Designing a minibinder against ribonuclease P protein component

The target is the ribonuclease P protein component from Clostridia.

Target sequence: MRCNLLSDNNRIRKNTDFKRAYQYGNLFFSHYFVLHSLKRDDQKSTRLGIVPSRKIKKAVLRNRLKRRIREIFKQYSKHIKKSYDLVLNTRNDAINASFEDLKKDFEHLIKKSQLEIEPGSDDQVVGS

Starting binder sequence: NQRRRFRRIRRRIRRRLRRRHPELSPEDFRRLLFRFLAYLFVGVILNDGDLDEAEALAFEDEDFFAQGVENDPAYSEAAEDELLAEFDYLLA

Structure prediction before any mutation:
């Protein structure tokens, strides 16, 4: 089974793009994350860069955390505005969080940062 | 005490940035300082709580932040207050 959660279109890869988000992005905090949110002037998809805390010493744990956050992003991405670069730094406590706690915290952060697509007229289309 | 060290480091950062960027208006200087401290916060998280290492790494990018202060003023007083409160929590 191949994971297609984040293609090259959905990942921030260049160091200069991370730095630009740190320089110009809007700053938001949650229990597990620090978010820099930077609007781009294009019509391409929103990209995610994940930077785990170095206090998470084991590579397997860091990679598992990144994979869980990417899955959460994939599940919620249709509700997130396009054309943003999102740099997400994880706090050390994130490795001990349940998937559901990470998801709730991420969704709260997206709402707090006004990155959620306004659900008004189209909200009824969502399958229950 | 990490909080006392942070206050000393913050004063040092402010003094150095003011000296190197004397042309900035008070508002633009506050924007520069805010961005630098936000980057420092991320650096502290990234570097296992080492304030001195985070400061040194942040200054490697000083000119990059100074260039951008006038072009993208995403600064707000609320964001600054939240950042400083987060430092207090992180360093408690």

All structures and binding effects described here are computed predictions, not measurements.

Does the binder's Pro73Thr variant weaken or strengthen association with the target? It is predicted to strengthen it. Neither residue at this loop position keeps a steady contact, but the binder's Gln67 and Gly68 gain backbone hydrogen bonds to the target's Gln23 and Tyr24. Removing the rigid proline may let the loop settle. This variant becomes the parent sequence.

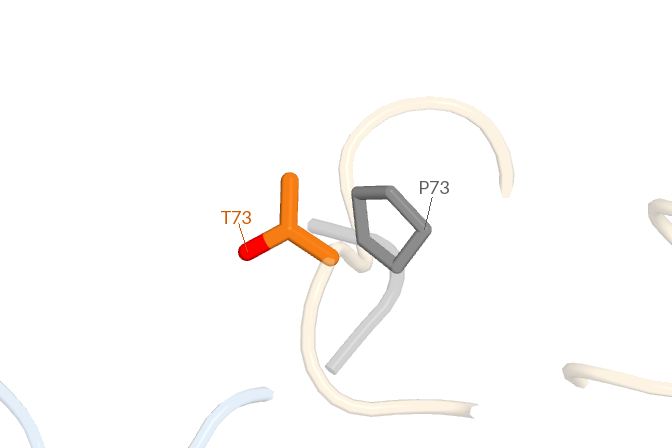
Pro73Thr, old side chain gray and new orange, with no target residue (blue in these close-ups) near enough to draw. In every panel, a dashed line is a polar contact in that particular model; some don't hold up in repeat predictions, and the text doesn't count them.

What is the binding consequence of Val42Phe, Asn47Phe and Glu70Ser together? Greatly reduced predicted binding, with no reliable placement of the binder. In the parent's second helix, Val42 rests against the target's Tyr22 and Asn89, and Asn47 hydrogen-bonds to its Arg54; the loop residue Glu70 has no lasting contact. The rings could crowd the interface or sacrifice that bond, but their effects cannot be separated.

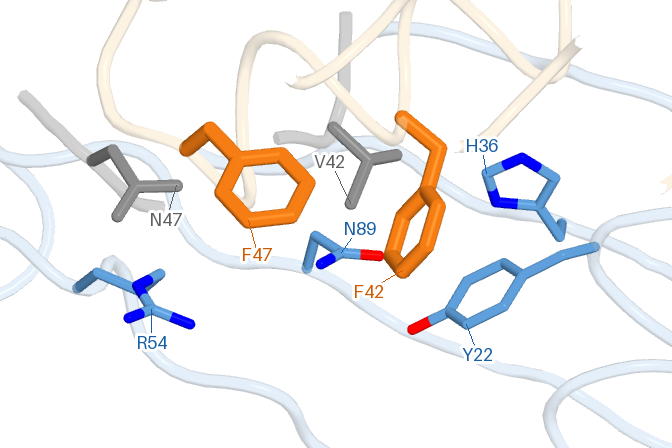
Val42Phe and Asn47Phe with target Tyr22, His36, Arg54 and Asn89.

What do Phe34Met, Leu46Gln and Asp72Asn do to binding? They are predicted to weaken it sharply, leaving the complex uncertain. In the parent, Phe34 grazes the target's Leu27, Leu46 shares a backbone hydrogen bond with its Arg54, and Asp72 lies against its Tyr24. Any of the mutations could be responsible.

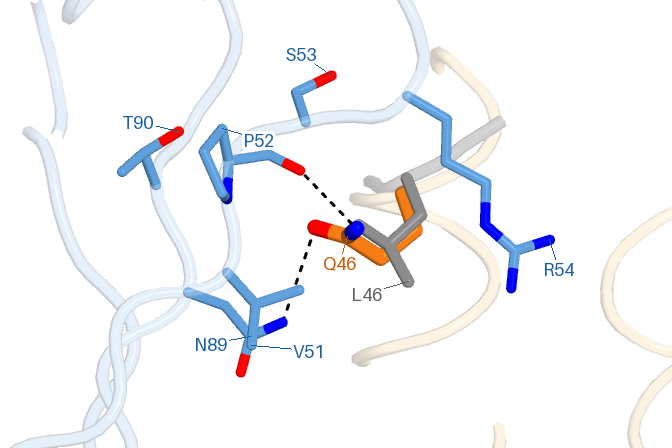
Leu46Gln with target Val51, Pro52, Ser53 and Arg54.

How does Phe64Gln change binding? It severely erodes modelled binding. Phe64, in the binder's third helix, lies against the target's helical Lys19 and Gln23. Glutamine hydrogen-bonds to Gln23 but loses that packing, and the binder's Asp48 loses a salt bridge to the target's Lys55. A polar bond seems a poor substitute for a ring covering these long side chains.

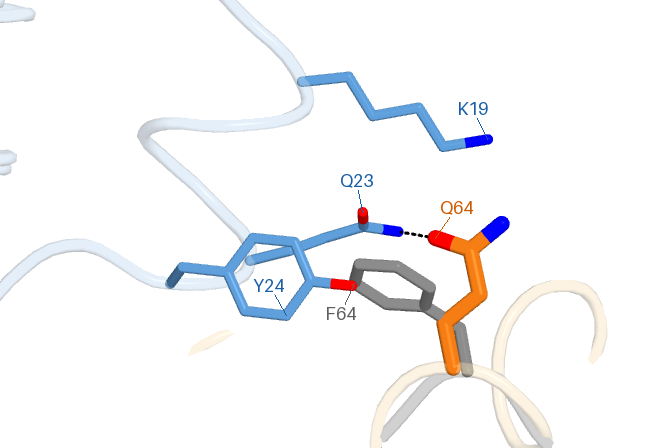
Phe64Gln near target Lys19, Gln23 and Tyr24, with the old binder laid onto the new pose.

Does Leu46Pro improve binding? No, predicted binding is far worse, and no dependable binding mode emerges. Proline lacks a backbone amide hydrogen and distorts helices, so it plausibly disrupts the main-chain bond between Leu46 and the target's Arg54.

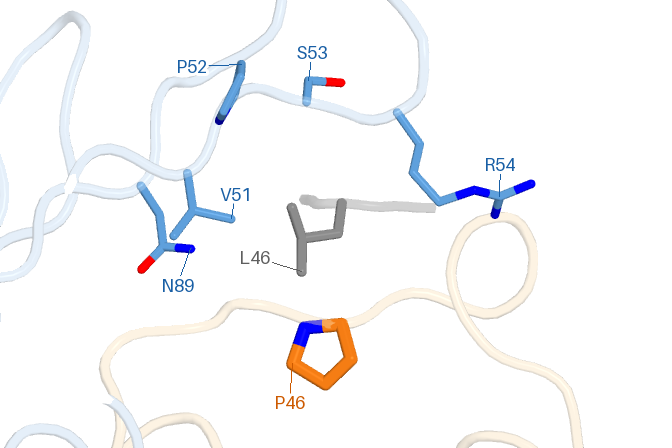
Leu46Pro, laid onto the earlier pose, beside target Val51, Ser53 and Arg54.

Any binding penalty from Ile45Ser, Leu46Val and Glu86Arg? Yes, a heavy predicted one, with the binder's position unresolved. In the parent, Ile45 brushes the target around Val34 and Arg91, Leu46 bonds to its Arg54, and Glu86 meets its Phe29 and forms a salt bridge with Arg91. Smaller side chains and a charge reversal facing arginine could each contribute.

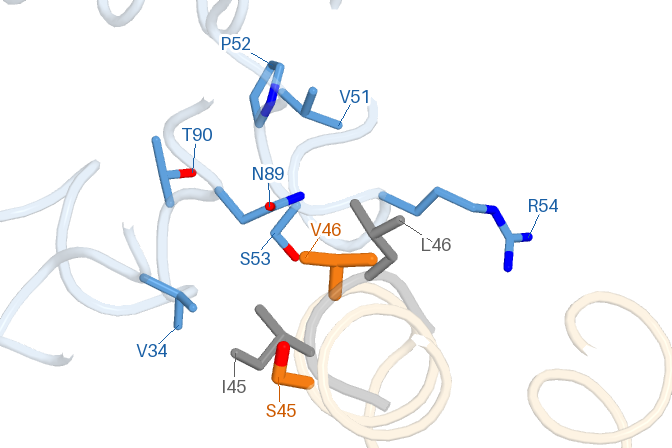
Leu46Val and Ile45Ser, laid onto the earlier pose, with target Val34, Val51, Arg54 and Arg91.

Does Gln67Asp weaken or strengthen association? It is predicted to weaken it greatly. Both versions of this binder loop residue make a backbone hydrogen bond to the target's Gln23, so the contacts do not explain the loss.

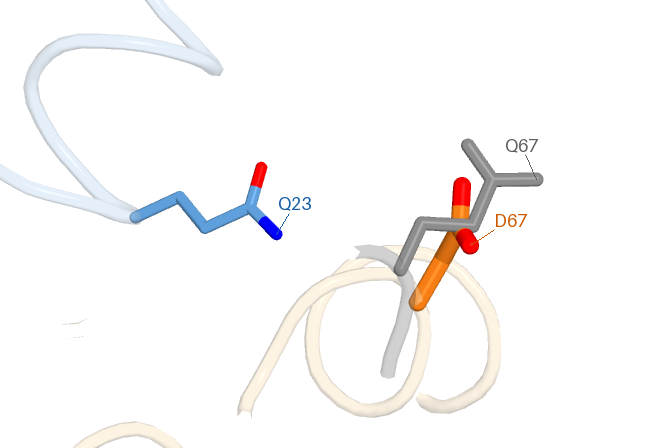
Gln67Asp beside target Gln23.

What is the binding consequence of Leu46Tyr? Greatly enhanced predicted binding. Tyrosine keeps the backbone bond to the target's Arg54 and adds packing against Val51 and Arg54. The binder's Val42 and Ile45 also gain contact with the target's Val34 and Asn89, respectively. The broad ring probably covers nonpolar surface that leucine leaves open. This variant is the new parent sequence.

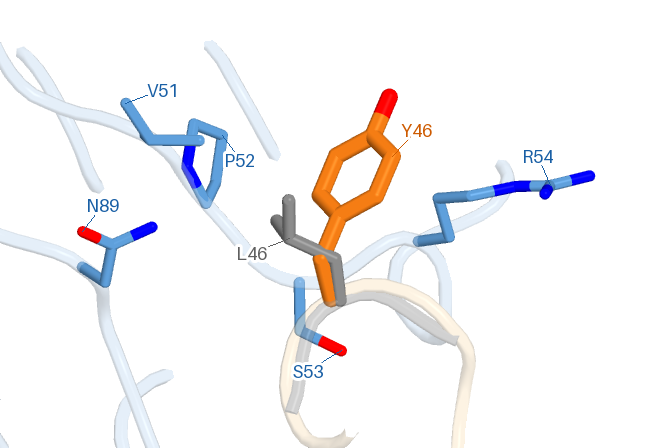
Leu46Tyr with target Val51, Pro52, Ser53 and Arg54.

What does Phe65Ser do to binding? It weakens predicted binding drastically, and the model cannot place the binder with confidence. Phe65, in the third helix, sits against the target's Tyr22 and Gln23, a surface that small, polar serine presumably cannot cover.

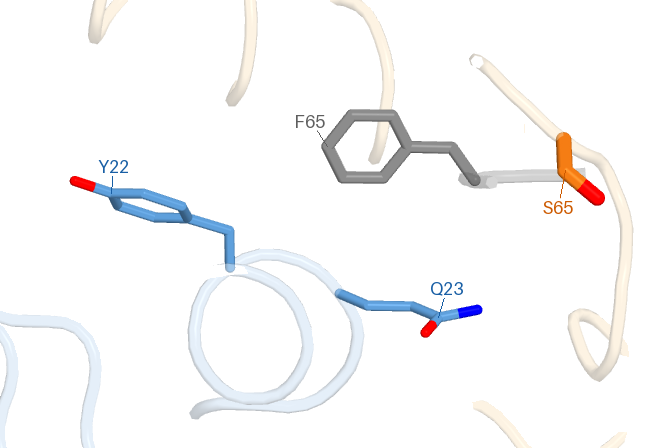
Phe65Ser, laid onto the earlier pose, near target Tyr22 and Gln23.

How do Ile45Leu, Phe64Ser and Ala92Gln change binding? They badly erode computed binding. Binder position 45 trades the target's Ser53, Asn89 and Arg91 for Val34, while position 92 stays out of contact. Ser64 makes a backbone bond to the target's Tyr24 but gives up Lys19 and Gln23. Given Phe64Gln, the missing ring is a likely cause, though it is not isolated here.

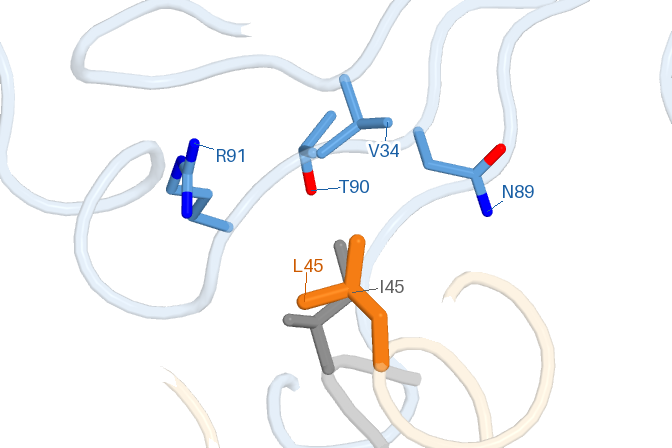
Ile45Leu with target Val34, Asn89, Thr90 and Arg91.

Does Asp61Gly improve binding? No, the prediction is roughly neutral, and the parent sequence stays. The binder's third helix loses its salt bridge to the target's Lys19, suggesting that this pairing contributes little.

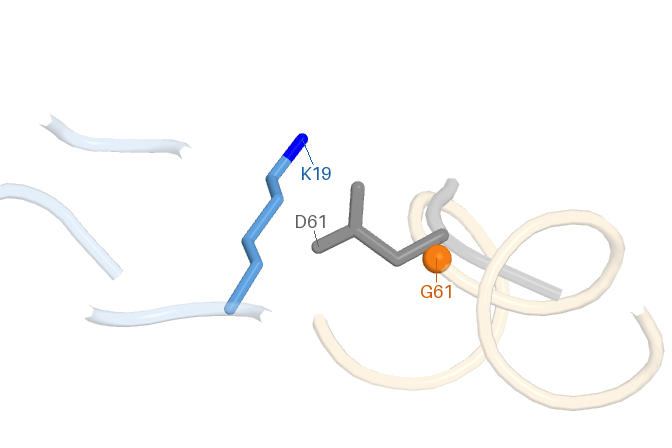
Asp61Gly near target Lys19.

Any binding penalty from Ile45Leu, Asp61Tyr and Tyr89Arg? None; the prediction is a gain, and all three enter the parent sequence. Leu45 keeps the backbone bond to the target's Ser53 and the contact with Arg91, though not Asn89. Tyr61 replaces the salt bridge by lying along the target's Lys19, whose hydrocarbon stem can suit a ring. Binder position 89 has no steady contact either way, and Phe65 loses the target's Tyr22. No single mutation can be credited.

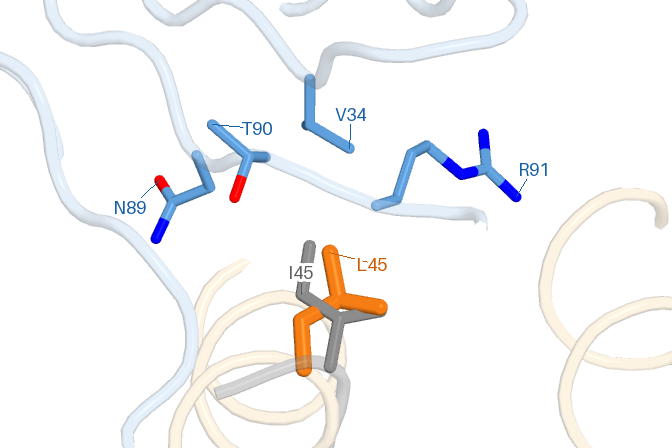
Ile45Leu beside target Val34, Asn89, Thr90 and Arg91.

Does Leu83Trp weaken or strengthen association? It weakens it greatly in the model. Leu83, in the binder's fourth helix, only skims the target's Leu27 and Phe29. Tryptophan presses against both, but the binder's Arg35, Phe41 and Gln67 lose links to the target's Tyr22, Val34 and Gln23, respectively. The extra bulk may shift the binder.

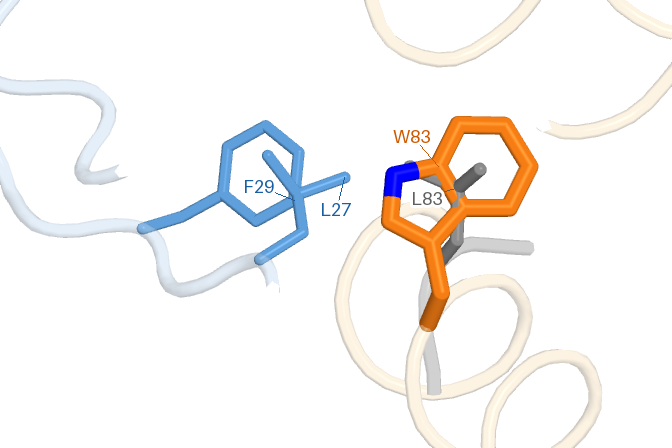
Leu83Trp near target Leu27 and Phe29, with the old binder laid onto the new pose.

What is the binding consequence of Phe64Gly? Much reduced predicted binding. Glycine loses the target's Lys19 and hardly reaches Gln23 or Tyr24. Despite new contacts elsewhere, the binder's Arg35 also loses some of its hold on that helix. Position 64 again appears to need a large nonpolar side chain.

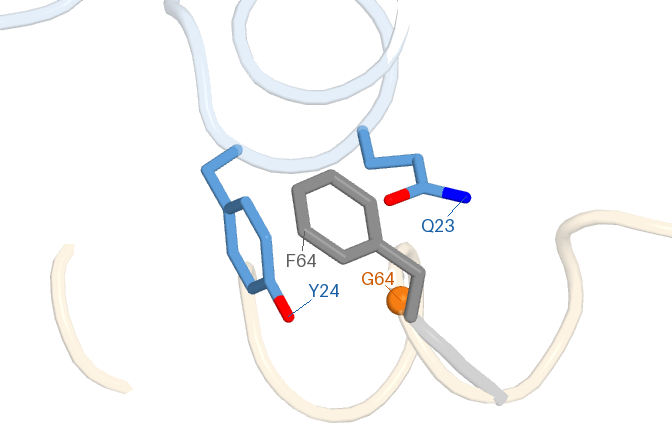
Phe64Gly near target Gln23 and Tyr24, with the old binder laid onto the new pose.

What does Phe41Ile do to binding? It is predicted to weaken it. Phe41, in the second helix, spans the target's strand residues Phe29 and Val34. Isoleucine reaches only Phe29, and the binder's Val42 loses Val34 too, so the ring's reach seems to matter.

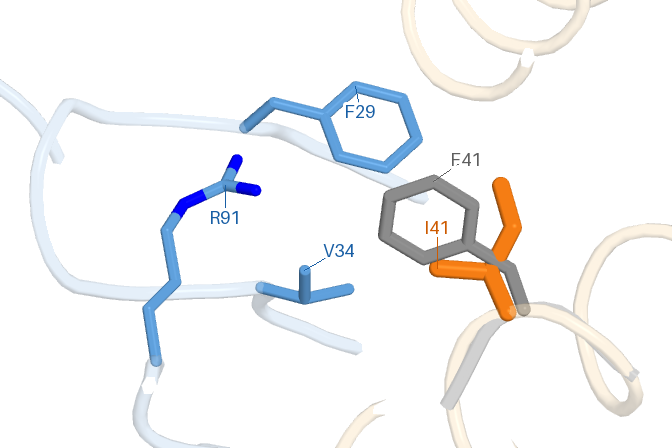
Phe41Ile with target Phe29, Val34 and Arg91.

How does Asp48Phe change binding? It erodes modelled binding. The binder's loop aspartate lies against the target's Lys55, whereas phenylalanine finds no steady partner; Gly68 also loses its bond to the target's Tyr24. A negative charge probably suits this basic neighborhood better.

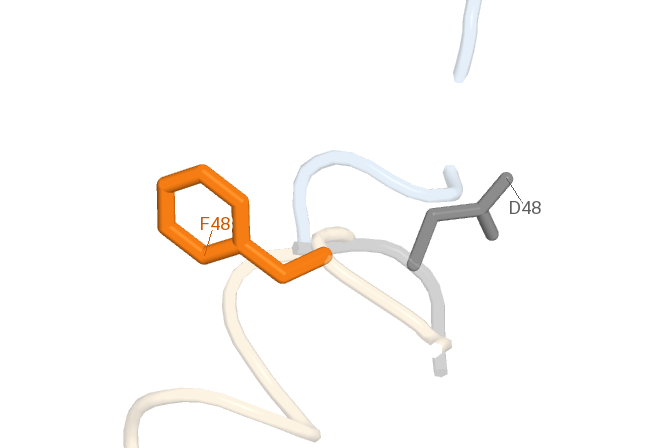
Asp48Phe, with the old binder laid onto the new pose and no target residue near enough to draw.

Do Leu45Phe, Phe64Leu and Arg89Lys improve binding? No, they make predicted binding worse. Phe45 spreads over the target's Tyr32, Phe33, Val34, Thr90 and Arg91, but its backbone bond to Ser53 is gone, as is the salt bridge from the binder's Glu86 to Arg91. Leu64 keeps phenylalanine's contacts, and Lys89 makes no lasting ones. The lost polar links may outweigh the added packing, though the cause is not isolated.

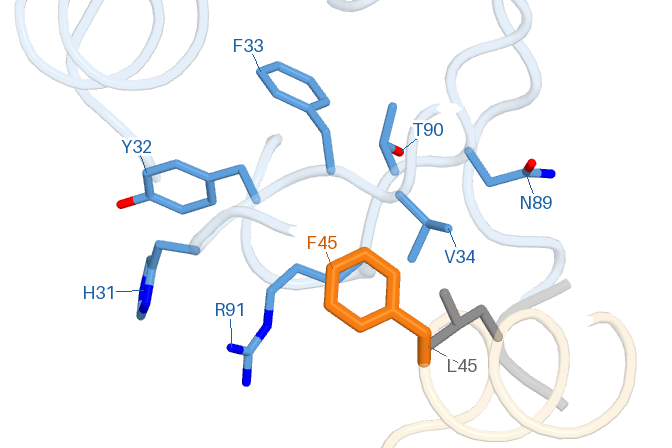
Leu45Phe with target Tyr32, Phe33, Val34 and Arg91.

Any binding penalty from Leu83Phe? Yes, a large predicted one. Like tryptophan, phenylalanine engages the target's Leu27 and Phe29 at a cost elsewhere: the binder's Gln67, Gly68 and Asp72 lose contacts with the target's Gln23 and Tyr24. Both results suggest that a ring here unseats the binder's loop.

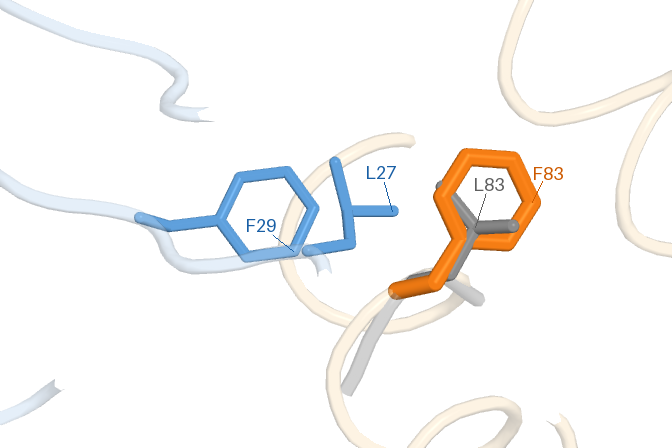
Leu83Phe beside target Leu27 and Phe29.

Does Tyr61Phe weaken or strengthen association? Neither, by prediction, so the parent sequence stays. Both rings rest on the target's Lys19, and the hydroxyl seems dispensable, although the binder's Gln67 loses its backbone bond to the target's Gln23.

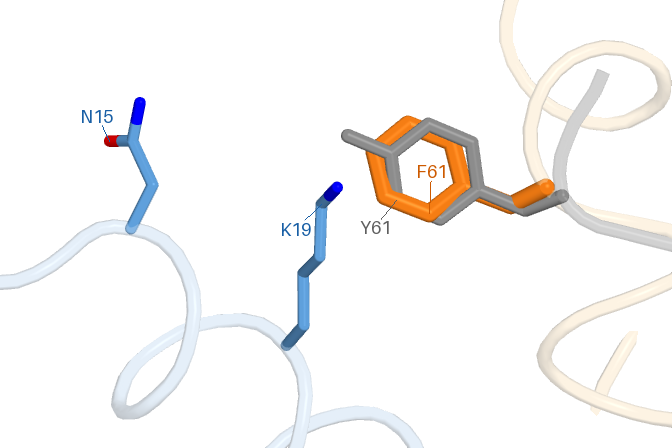
Tyr61Phe with target Asn15 and Lys19.

The best design overall carries Ile45Leu, Leu46Tyr, Asp61Tyr, Pro73Thr and Tyr89Arg. It is predicted to bind far better than the starting binder, with a confidently modelled interface.

Final binder sequence: NQRRRFRRIRRRIRRRLRRRHPELSPEDFRRLLFRFLAYLFVGVLYNDGDLDEAEALAFEYEDFFAQGVENDTAYSEAAEDELLAEFDRLLA

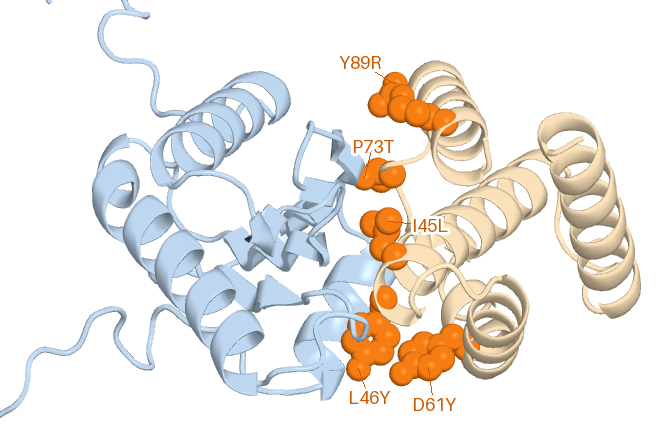
The final complex, target pale blue and binder pale orange, with side chains that differ from the start as orange spheres.

What does this target want from a binder? The predictions favor aromatic side chains at particular binder positions: Tyr46 against the target's Val51 and Arg54, Phe41 across Phe29 and Val34, and Phe64 and Phe65 along the helix bearing Lys19 and Gln23. They also favor threonine over proline at binder position 73, and retaining Gln67 and Asp48. Position 61 appears tolerant.

The best model keeps a polar network around that packing. The binder's Arg35 bonds to the target's backbone from Tyr22 to Gly25, and Leu45 and Tyr46 make backbone bonds to its Ser53 and Arg54. The binder's Glu53, Glu82 and Glu86 pair with the target's Arg54, Lys112 and Arg91, respectively, though none of these salt bridges is tested alone.

The predictions argue against proline at binder position 46, small or polar residues at 64 and 65, and rings at 48 or 83. Added packing appears to help most when the rest of the interface stays in place.